# Reshaping an antibody Fv against a Gudongella ACT domain-containing protein

Target sequence: MTKTLHAMVKNGPESLMRITGLMKRRGCEVKSLRLELDEDSSMSTLVITLGANDDEMDNIIMQMRRFQDVFQLIEKYN

Starting Fv: VH: EVQLVESGGGLVQPGGSLRLSCATSGYTFTDYYIHWMRQAPGKGLEWVAGIDPEGGYTSHNQRFMDRFTISVDKSTSTAYMQMNSLRAEDTAVYYCARDSLPLTGTGTDGFDVWGQGTLVTVSS VL: DIQMTQSPSSLSASVGDRVTITCRASQDISKYLNWYQQKPGKAPKLLIYYASKLQSGVPSRFSGSGSGTDYTLTISSLQPEDFATYYCQQVYIGPFTFGQGTKVEIK

Folding the sequences together gives this model.
């Protein structure tokens, strides 16, 4: 399945390293990824589209929620 | 057989420090988060912190963040919790547990294997 | 932080009774909820993960249900070995908070 995730992340580049590191370790297909930094803050908007089966997707989302710097993770269908 | 064994607890005066250890065996150490929980005598469970043993990423209950830090030694498959500036209210049994949600592949969820705990007593 | 509230705080029941324990989260946790059993002097034991999935080796008399903010653990026919304290835990957003516990006493 394909799922697009939206999140607010603190320390955008550092959080991105953790998130992409997770995707690499799991062999997850990253179909698209966009990070937009706020000009004046440590907050960023992350939009990432992943390809995985249902069980793998659930595990990935759960792992992303465990990251302390990831906030307001919202799941959207493509 | 997956096993986690805590050690390093004991009696300490207020303001003191202790380092707890969580020795693991029977599984690939870097595939799963390790979490620390505590339980004060007669009280409920409280999550303290968790660590990704491969990347070293930690998450902390902000209530303890300045006083408790966690780390791992991959070569010995052991997690640590350094506890500083201890107070009477830190008296508790401290547990480590494996988060069965794997960092690689697919699996289950929940903290599926716990150590038996190590008692920390902070008193004058 | 997400607050987890269990009800009741304690209960007494007879062997063979159906026991239901509830857990309410202060916000939607999308079934990211675990149940644990803890006997005196022992470490907690995982019973249920993802609200309703039974951990390997756990007797089938234990079941979990719920969604959103409201979750339940059910013991369909209480046994003498089920004397314990039960905890829910959310793993939706850190810190991964536990409920305050429900003590089950068997008469």
């Amino acid at each position: 399945m394909t799922k697009t995730l939206h999140a607010m992340v603190k320390n955008g580049p550092e959080s991105l390293m953790r998130i992409t590191g997770l995707m690499k370790r799991r062999g997850c297909e990253v179909k698209s990824l966009r990070l937009e930094l706020d000009e004046d803050s440590s907050m960023s908007t992350l939009v990432i589209t992943l390809g995985a089966n249902d069980d793998e997707m659930d595990n990935i989302i759960m792992q992303m929620r465990r990251f302390q710097d990831v906030f307001q993770l919202i799941e959207k269908y493509n | 057989e997956v096993q986690l064994v805590e050690s390093g607890g004991g009696l300490v005066q207020p303001g003191g420090s202790l380092r707890l250890s969580c020795a693991t065996s029977g599984y690939t150490f870097t595939d799963y988060y390790i979490h620390w929980m505590r339980q004060a005598p007669g009280k409920g469970l409280e999550w303290v912190a968790g660590i990704d043993p491969e990347g070293g990423y930690t998450s902390h209950n902000q209530r303890f963040m300045d006083r408790f830090t966690i780390s791992v030694d991959k070569s010995t498959s052991t997690a640590y919790m350094q506890m500083n500036s201890l107070r009477a209210e830190d008296t508790a049994v401290y547990y480590c547990a494996r988060d069965s949600l794997p960092l690689t592949g697919t699996g289950t969820d929940g903290f599926d294997v716990w150590g038996q705990g190590t008692l920390v007593t902070v008193s004058s | 932080d997400i607050q987890m509230t269990q009800s009741p705080s304690s209960l007494s029941a007879s062997v063979g009774d159906r026991v239901t324990i509830t857990c309410r989260a202060s916000q939607d946790i999308s079934k990211y909820l675990n149940w644990y059993q803890q006997k005196p002097g022992k470490a907690p034991k995982l019973l249920i993960y993802y609200a309703s999935k039974l951990q390997s080796g756990v007797p089938s008399r234990f079941s979990g249900s719920g969604s959103g903010t409201d979750y339940t653990l059910t013991i369909s026919s209480l046994q003498p070995e089920d004397f314990a304290t039960y905890y829910c835990q959310q793993v939706y957003i850190g810190p991964f908070t536990f409920g305050q516990g429900t003590k089950v006493e068997i008469k």

The site on this ACT domain-containing protein was largely helical and rich in arginine. Heavy-chain Asp52 paired with target Arg25, heavy-chain Asp99 and Asp109 with target Arg66, and light-chain tyrosines lay against target Arg65. Numbering is sequential along each chain, and residues given no chain label are the target's.

Every structure and outcome here was computed, and none was measured in a lab.

## Round 1

Heavy-chain P102R+D109A replaced a proline whose backbone hydrogen-bonded to Arg26 and an aspartate that touched Met62 and paired with Arg66. With both swaps in place, the binder was predicted to underperform the starting baseline. No reliable pose emerged, so contacts could not explain the loss.

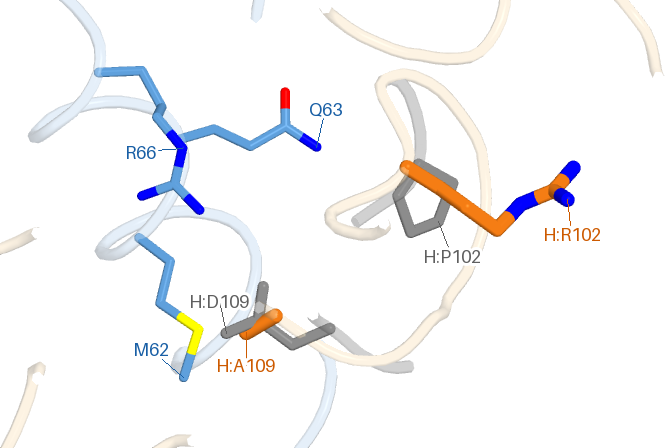
Heavy-chain P102R+D109A near Met62, Gln63 and Arg66, with old side chains gray, new ones orange and target residues blue. Here and below, any dashes link polar atoms that lie close in one sampled model; a bond that most other predictions lack is treated as absent in the text.

## Round 2

Heavy-chain P102H + light-chain I93W changed the same proline and an isoleucine without steady target contact. Predicted engagement intensified greatly, making this the baseline. The histidine's backbone bonded to Asn59, and the tryptophan reached Val70 and Phe71. Its broad ring plausibly buried surface that isoleucine missed, though neither swap was tested alone.

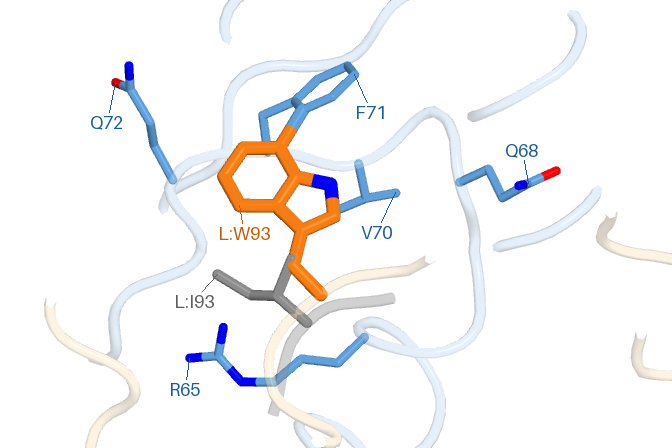
Light-chain I93W with Arg65, Val70, Phe71 and Gln72.

## Round 3

Heavy-chain Y33H+L103M altered a tyrosine resting on Arg66 and a leucine against Arg25 and Gln63. Modelled affinity fell sharply. Both replacements kept those partners, although heavy-chain Thr104 left Arg25. The contacts hardly explained so large a drop.

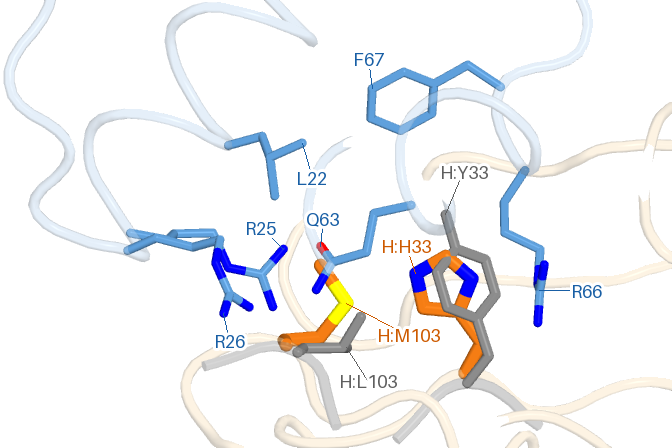
Heavy-chain Y33H+L103M with Arg25, Arg26, Gln63 and Arg66.

## Round 4

Heavy-chain T30G+T106P exchanged two threonines, the first without a steady partner and the second touching Asp55. The variant was predicted to roughly match the baseline and was not kept. Neither new residue held a contact, suggesting that threonine's touch on Asp55 was worth little.

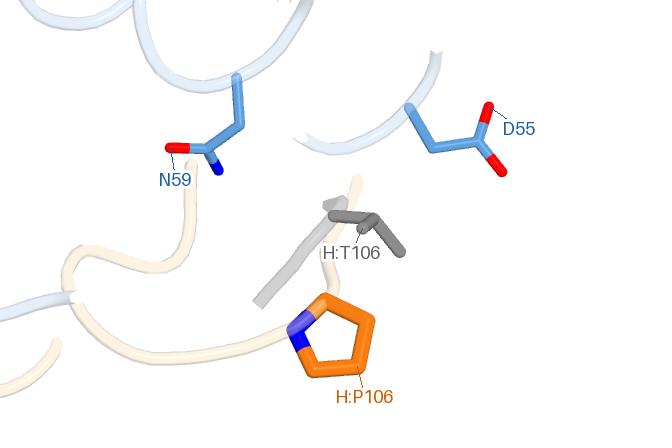
Heavy-chain T106P beside Asp55 and Asn59.

## Round 5

Heavy-chain T106L + light-chain V91M replaced that threonine on Asp55 and a valine grazing Arg66. Computed engagement intensified, and both swaps joined the baseline. The leucine spanned Asp55, Glu56 and Asn59, the methionine settled against Arg66, and backbone hydrogen bonds rearranged along CDR-H3. Longer nonpolar side chains probably improved the fit at one or both positions.

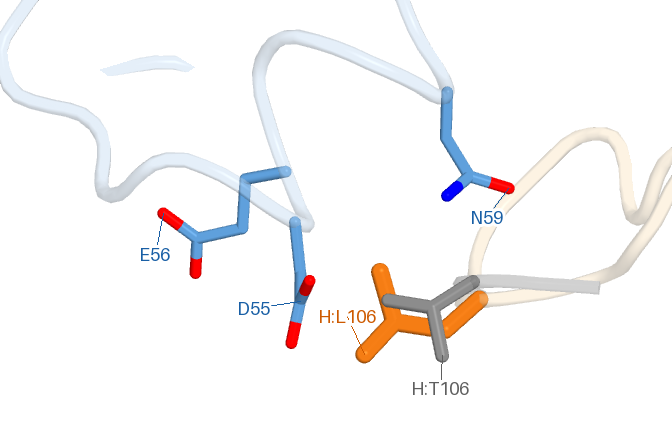
Heavy-chain T106L with Asp55, Glu56 and Asn59.

## Round 6

Heavy-chain L101H+G105L changed a leucine nestled among Met62, Gln63 and Arg66, and a glycine whose backbone bonded to Arg26. Predicted affinity dropped steeply. The histidine added hydrogen bonds to Asn59, while light-chain Met91 lost Arg66. Burying a polar ring, or restricting the loop's glycine, may have cost more than those bonds repaid.

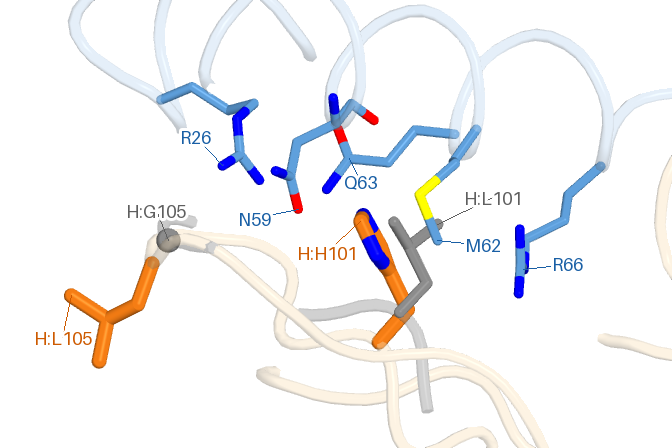
Heavy-chain L101H+G105L with Arg26, Asn59, Met62, Gln63 and Arg66.

## Round 7

Heavy-chain T108I + light-chain M91D replaced a threonine brushing Met62 and the methionine on Arg66. In the model, the binder appeared about equal to the baseline, which was retained. Both new residues made only glancing contact, and heavy-chain Asp109 lost its salt bridge to Arg66, hinting that this bridge and the methionine's packing were dispensable.

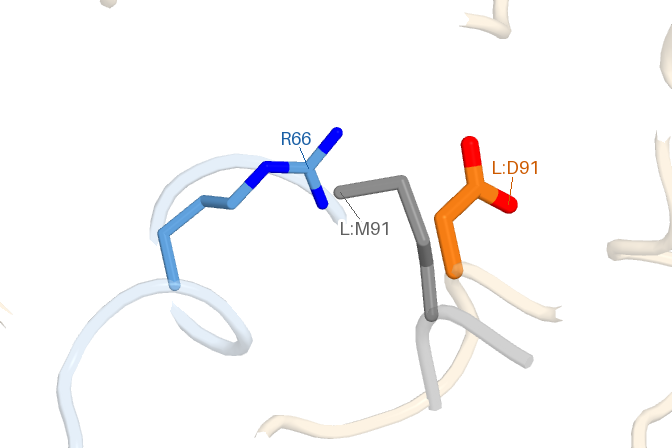
Light-chain M91D beside Arg66.

## Round 8

Heavy-chain L103F + light-chain Y92K changed the leucine on Arg25 and Gln63 and a tyrosine holding Arg65 through packing and a backbone hydrogen bond. Predicted engagement waned. The phenylalanine kept the leucine's partners, but the lysine lost the hydrogen bond and put positive charge beside Arg65. Repulsion was a likely contributor.

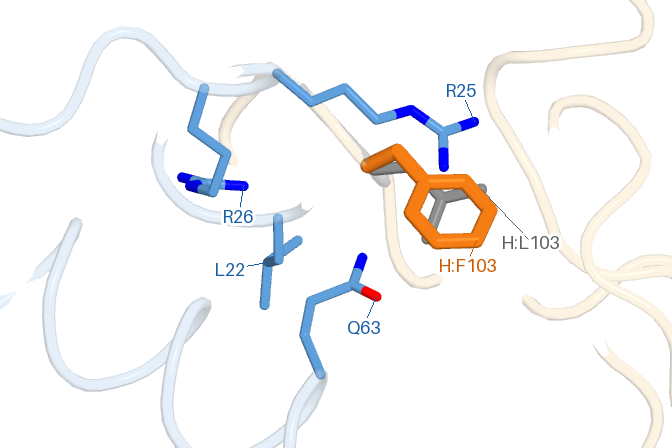
Heavy-chain L103F with Leu22, Arg25, Arg26 and Gln63.

## Round 9

Heavy-chain D109A, now alone, removed the aspartate that touched Met62 and paired with Arg66. Modelled affinity climbed, and the swap entered the baseline. Alanine only skimmed those residues, but light-chain Tyr32 gained Met62, and light-chain Trp93 gained Arg65 and Val70. With heavy-chain Asp99 available for Arg66, a second acid may not have repaid the cost of shedding its water. In hindsight, round 1's loss pointed toward heavy-chain P102R, albeit on a different background.

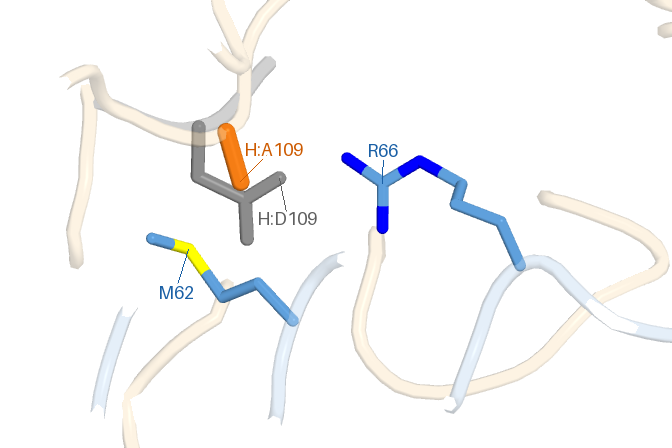
Heavy-chain D109A with Met62 and Arg66.

## Round 10

Heavy-chain T30Y+G107K replaced residues whose backbones bonded to Arg25 and Asn59, respectively. The resulting binder was predicted to fall far short of the baseline. Both bonds disappeared, and heavy-chain Leu106 also left Asn59. The bulkier side chains may have kept the backbone from approaching closely.

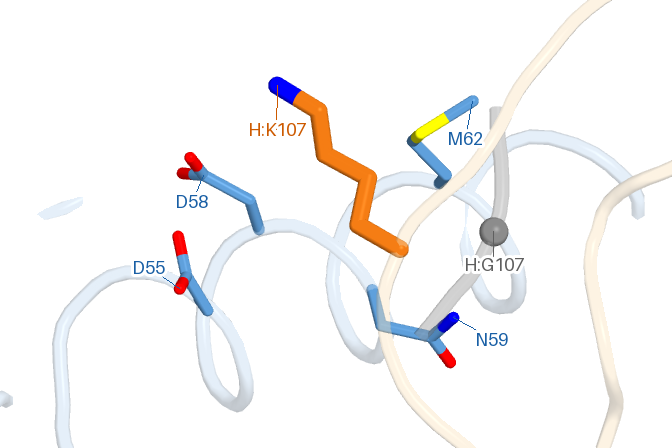
Heavy-chain G107K with Asp55, Asp58, Asn59 and Met62.

## Round 11

Light-chain Y32Q+Y92A removed two tyrosines that lay against and hydrogen-bonded to Arg65, the first also covering Met62. Computed engagement weakened. The replacements scarcely reached the target, and light-chain Trp93 lost Val70. Aromatic faces suit arginine's flat charged group, so Arg65 probably lost useful support.

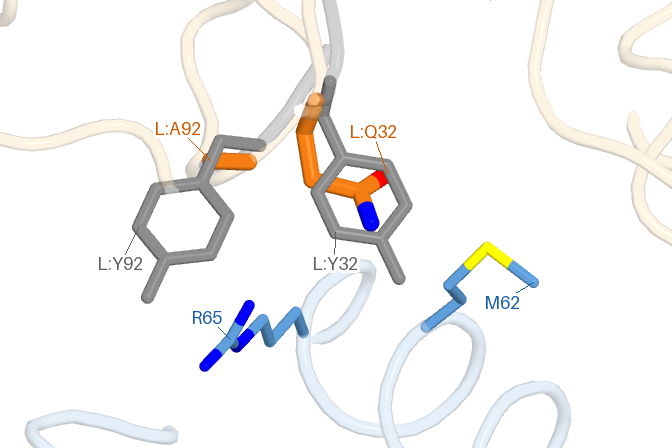
Light-chain Y32Q+Y92A with Met62 and Arg65.

## Round 12

Heavy-chain L103Y + light-chain F96P altered the leucine on Arg25 and Gln63 and a phenylalanine against Arg66. Predicted affinity plunged. The tyrosine traded packing against Gln63 for a backbone bond, the proline made no steady contact, and light-chain Trp93 lost Arg65 and Leu73. Proline may have distorted CDR-L3 while uncovering Arg66, though the swaps' effects could not be separated.

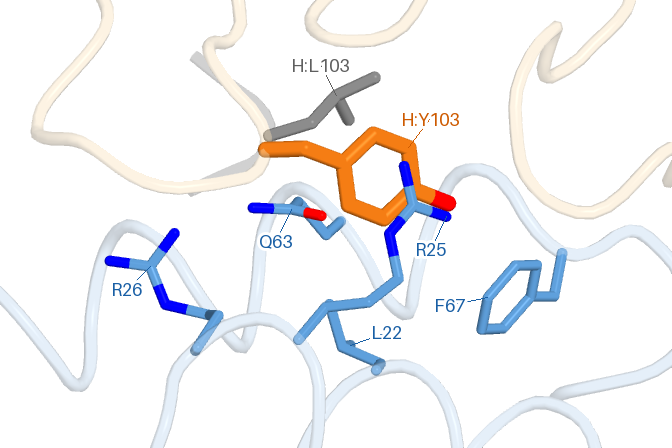
Heavy-chain L103Y with Arg25, Arg26 and Gln63.

## Round 13

Heavy-chain G107R changed only the glycine whose backbone bonded to Asn59. With it in place, the binder was predicted to trail the baseline by a wide margin. The arginine reached Met62 and formed a salt bridge with Asp58, but hydrogen bonds to Arg25, Arg26 and Gln68 vanished elsewhere. Together with round 10, this suggested that a long side chain here disturbed how the heavy chain sat.

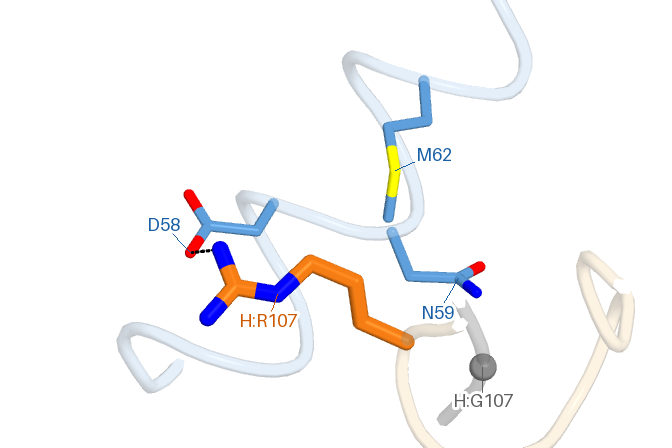
Heavy-chain G107R with Asp58, Asn59 and Met62.

## Round 14

Heavy-chain L101I + light-chain W93T replaced the leucine among Met62, Gln63 and Arg66, and the tryptophan covering Arg65 and Val70 through Leu73. Modelled engagement waned. Isoleucine kept the leucine's partners, whereas threonine merely grazed Arg65 and Val70, making the missing ring the likelier cause.

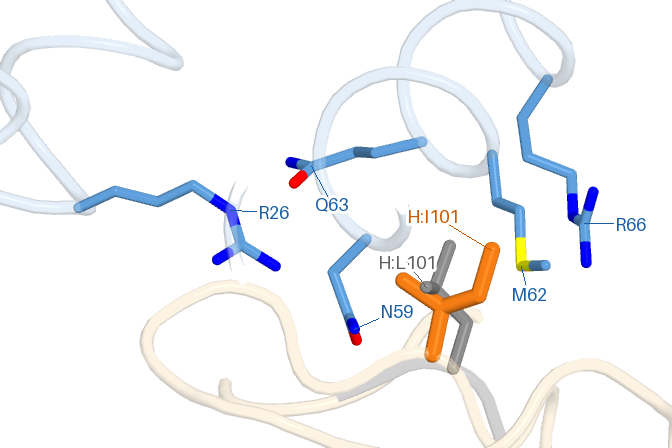
Heavy-chain L101I with Met62, Gln63 and Arg66.

## Round 15

Heavy-chain Y57R exchanged a tyrosine that lay against Arg18 and Phe67 and bonded to the Gln68 backbone. Predicted affinity slipped. The arginine paired with Asp69 but sat close to positively charged Arg18, and heavy-chain contacts with Gln68 were lost. Those costs apparently outweighed the salt bridge.

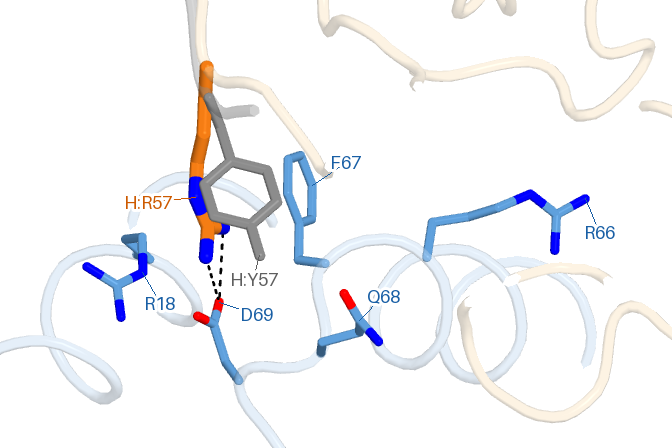
Heavy-chain Y57R with Arg18, Phe67, Gln68 and Asp69.

## Round 16

Heavy-chain L103W + light-chain W93Y changed the leucine on Arg25 and Gln63 and the tryptophan over Arg65 and Val70 through Leu73. The variant was predicted to underperform the baseline. The new tryptophan added Leu22 and Phe67, while the tyrosine rested only on Phe71 and bonded to the Gln72 and Leu73 backbones. Those bonds may have been a poor trade for broad packing, or the heavy-chain ring too bulky.

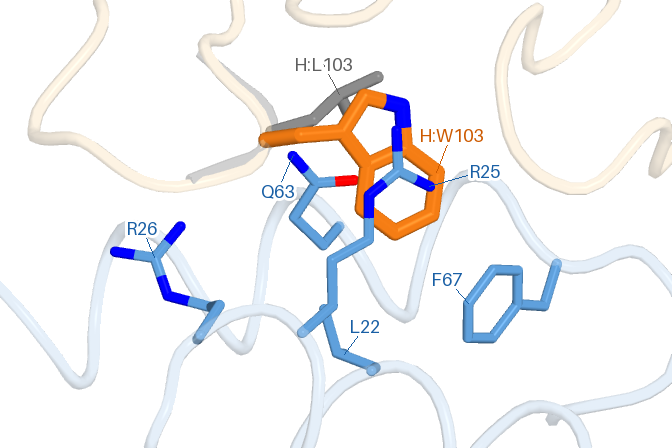
Heavy-chain L103W with Leu22, Arg25, Gln63 and Phe67.

## Round 17

Light-chain Y32L replaced the tyrosine that touched Met62 and Arg65 and hydrogen-bonded to the latter. Computed engagement fell away sharply. Leucine touched both residues but lacked the bond, and light-chain Trp93 lost Arg65, Gln72 and Leu73. The tyrosine's ring and hydroxyl probably helped organize this whole patch.

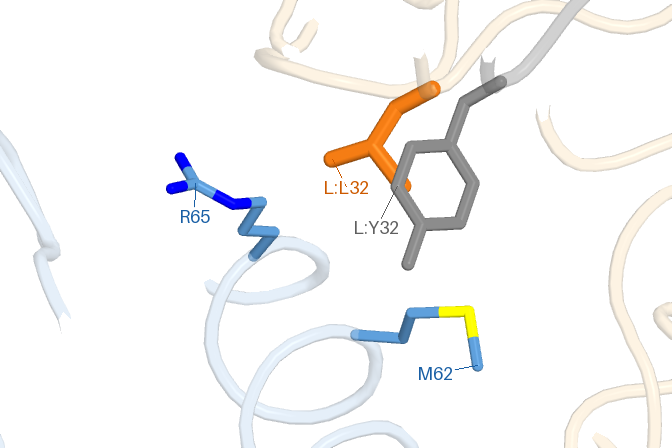
Light-chain Y32L with Met62 and Arg65.

## Round 18

Heavy-chain L101I+T104G altered the leucine among Met62, Gln63 and Arg66, and a threonine against Arg25. Predicted affinity declined. This time isoleucine missed Arg66, and the glycine only brushed Arg26. Thinner packing around either Arg25 or Arg66 could account for the loss.

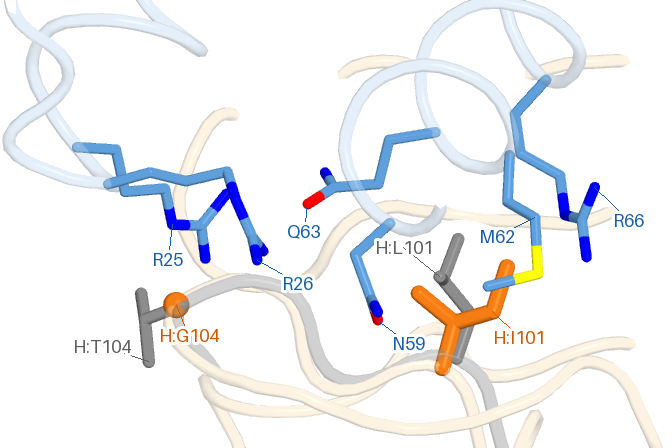
Heavy-chain L101I+T104G with Arg25, Arg26, Met62, Gln63 and Arg66.

## The best design and what the target wants

The round 9 design was the best, carrying heavy-chain P102H+T106L+D109A and light-chain V91M+I93W. It was predicted to bind far better than the start, with a confidently modelled interface.

Final Fv: VH: EVQLVESGGGLVQPGGSLRLSCATSGYTFTDYYIHWMRQAPGKGLEWVAGIDPEGGYTSHNQRFMDRFTISVDKSTSTAYMQMNSLRAEDTAVYYCARDSLHLTGLGTAGFDVWGQGTLVTVSS VL: DIQMTQSPSSLSASVGDRVTITCRASQDISKYLNWYQQKPGKAPKLLIYYASKLQSGVPSRFSGSGSGTDYTLTISSLQPEDFATYYCQQMYWGPFTFGQGTKVEIK

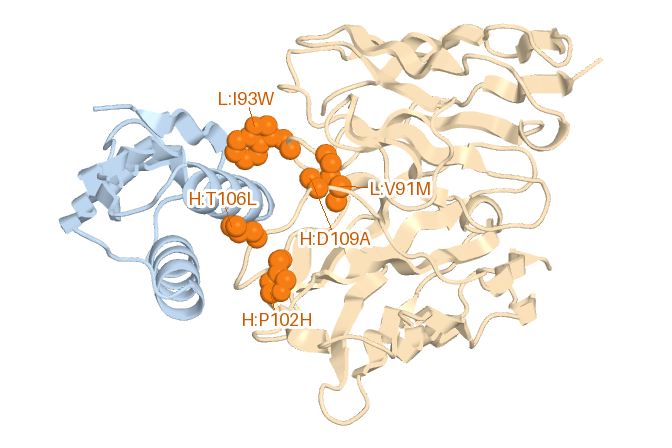
The final complex, with the target pale blue, the binder pale orange and side chains that differ from the start as orange spheres.

The predictions favored surrounding the target's arginines with aromatic rings: light-chain Tyr32 and Tyr92 at Arg65, heavy-chain Tyr33 and light-chain Phe96 at Arg66, and heavy-chain Tyr57 at Arg18. Single swaps supported light-chain Tyr32 and heavy-chain Tyr57 most directly. Heavy-chain Asp52 and Asp99 supplied the salt bridges, while alanine was preferred to another acid at heavy-chain 109.

On the less certain evidence of paired swaps, they also favored a broad tryptophan at light-chain 93 over Val70 through Leu73, and leucines at heavy-chain 101, 103 and 106 against the helices. CDR-H3 seemed to need its backbone close to Arg26 and Asn59, with glycine at heavy-chain 107 and perhaps 105.

The changes to avoid were positive charge beside the target's arginines, long side chains at heavy-chain 107 and, more tentatively, aromatic bulk at heavy-chain 103. A new salt bridge did not improve predicted binding when established contacts were lost along the way.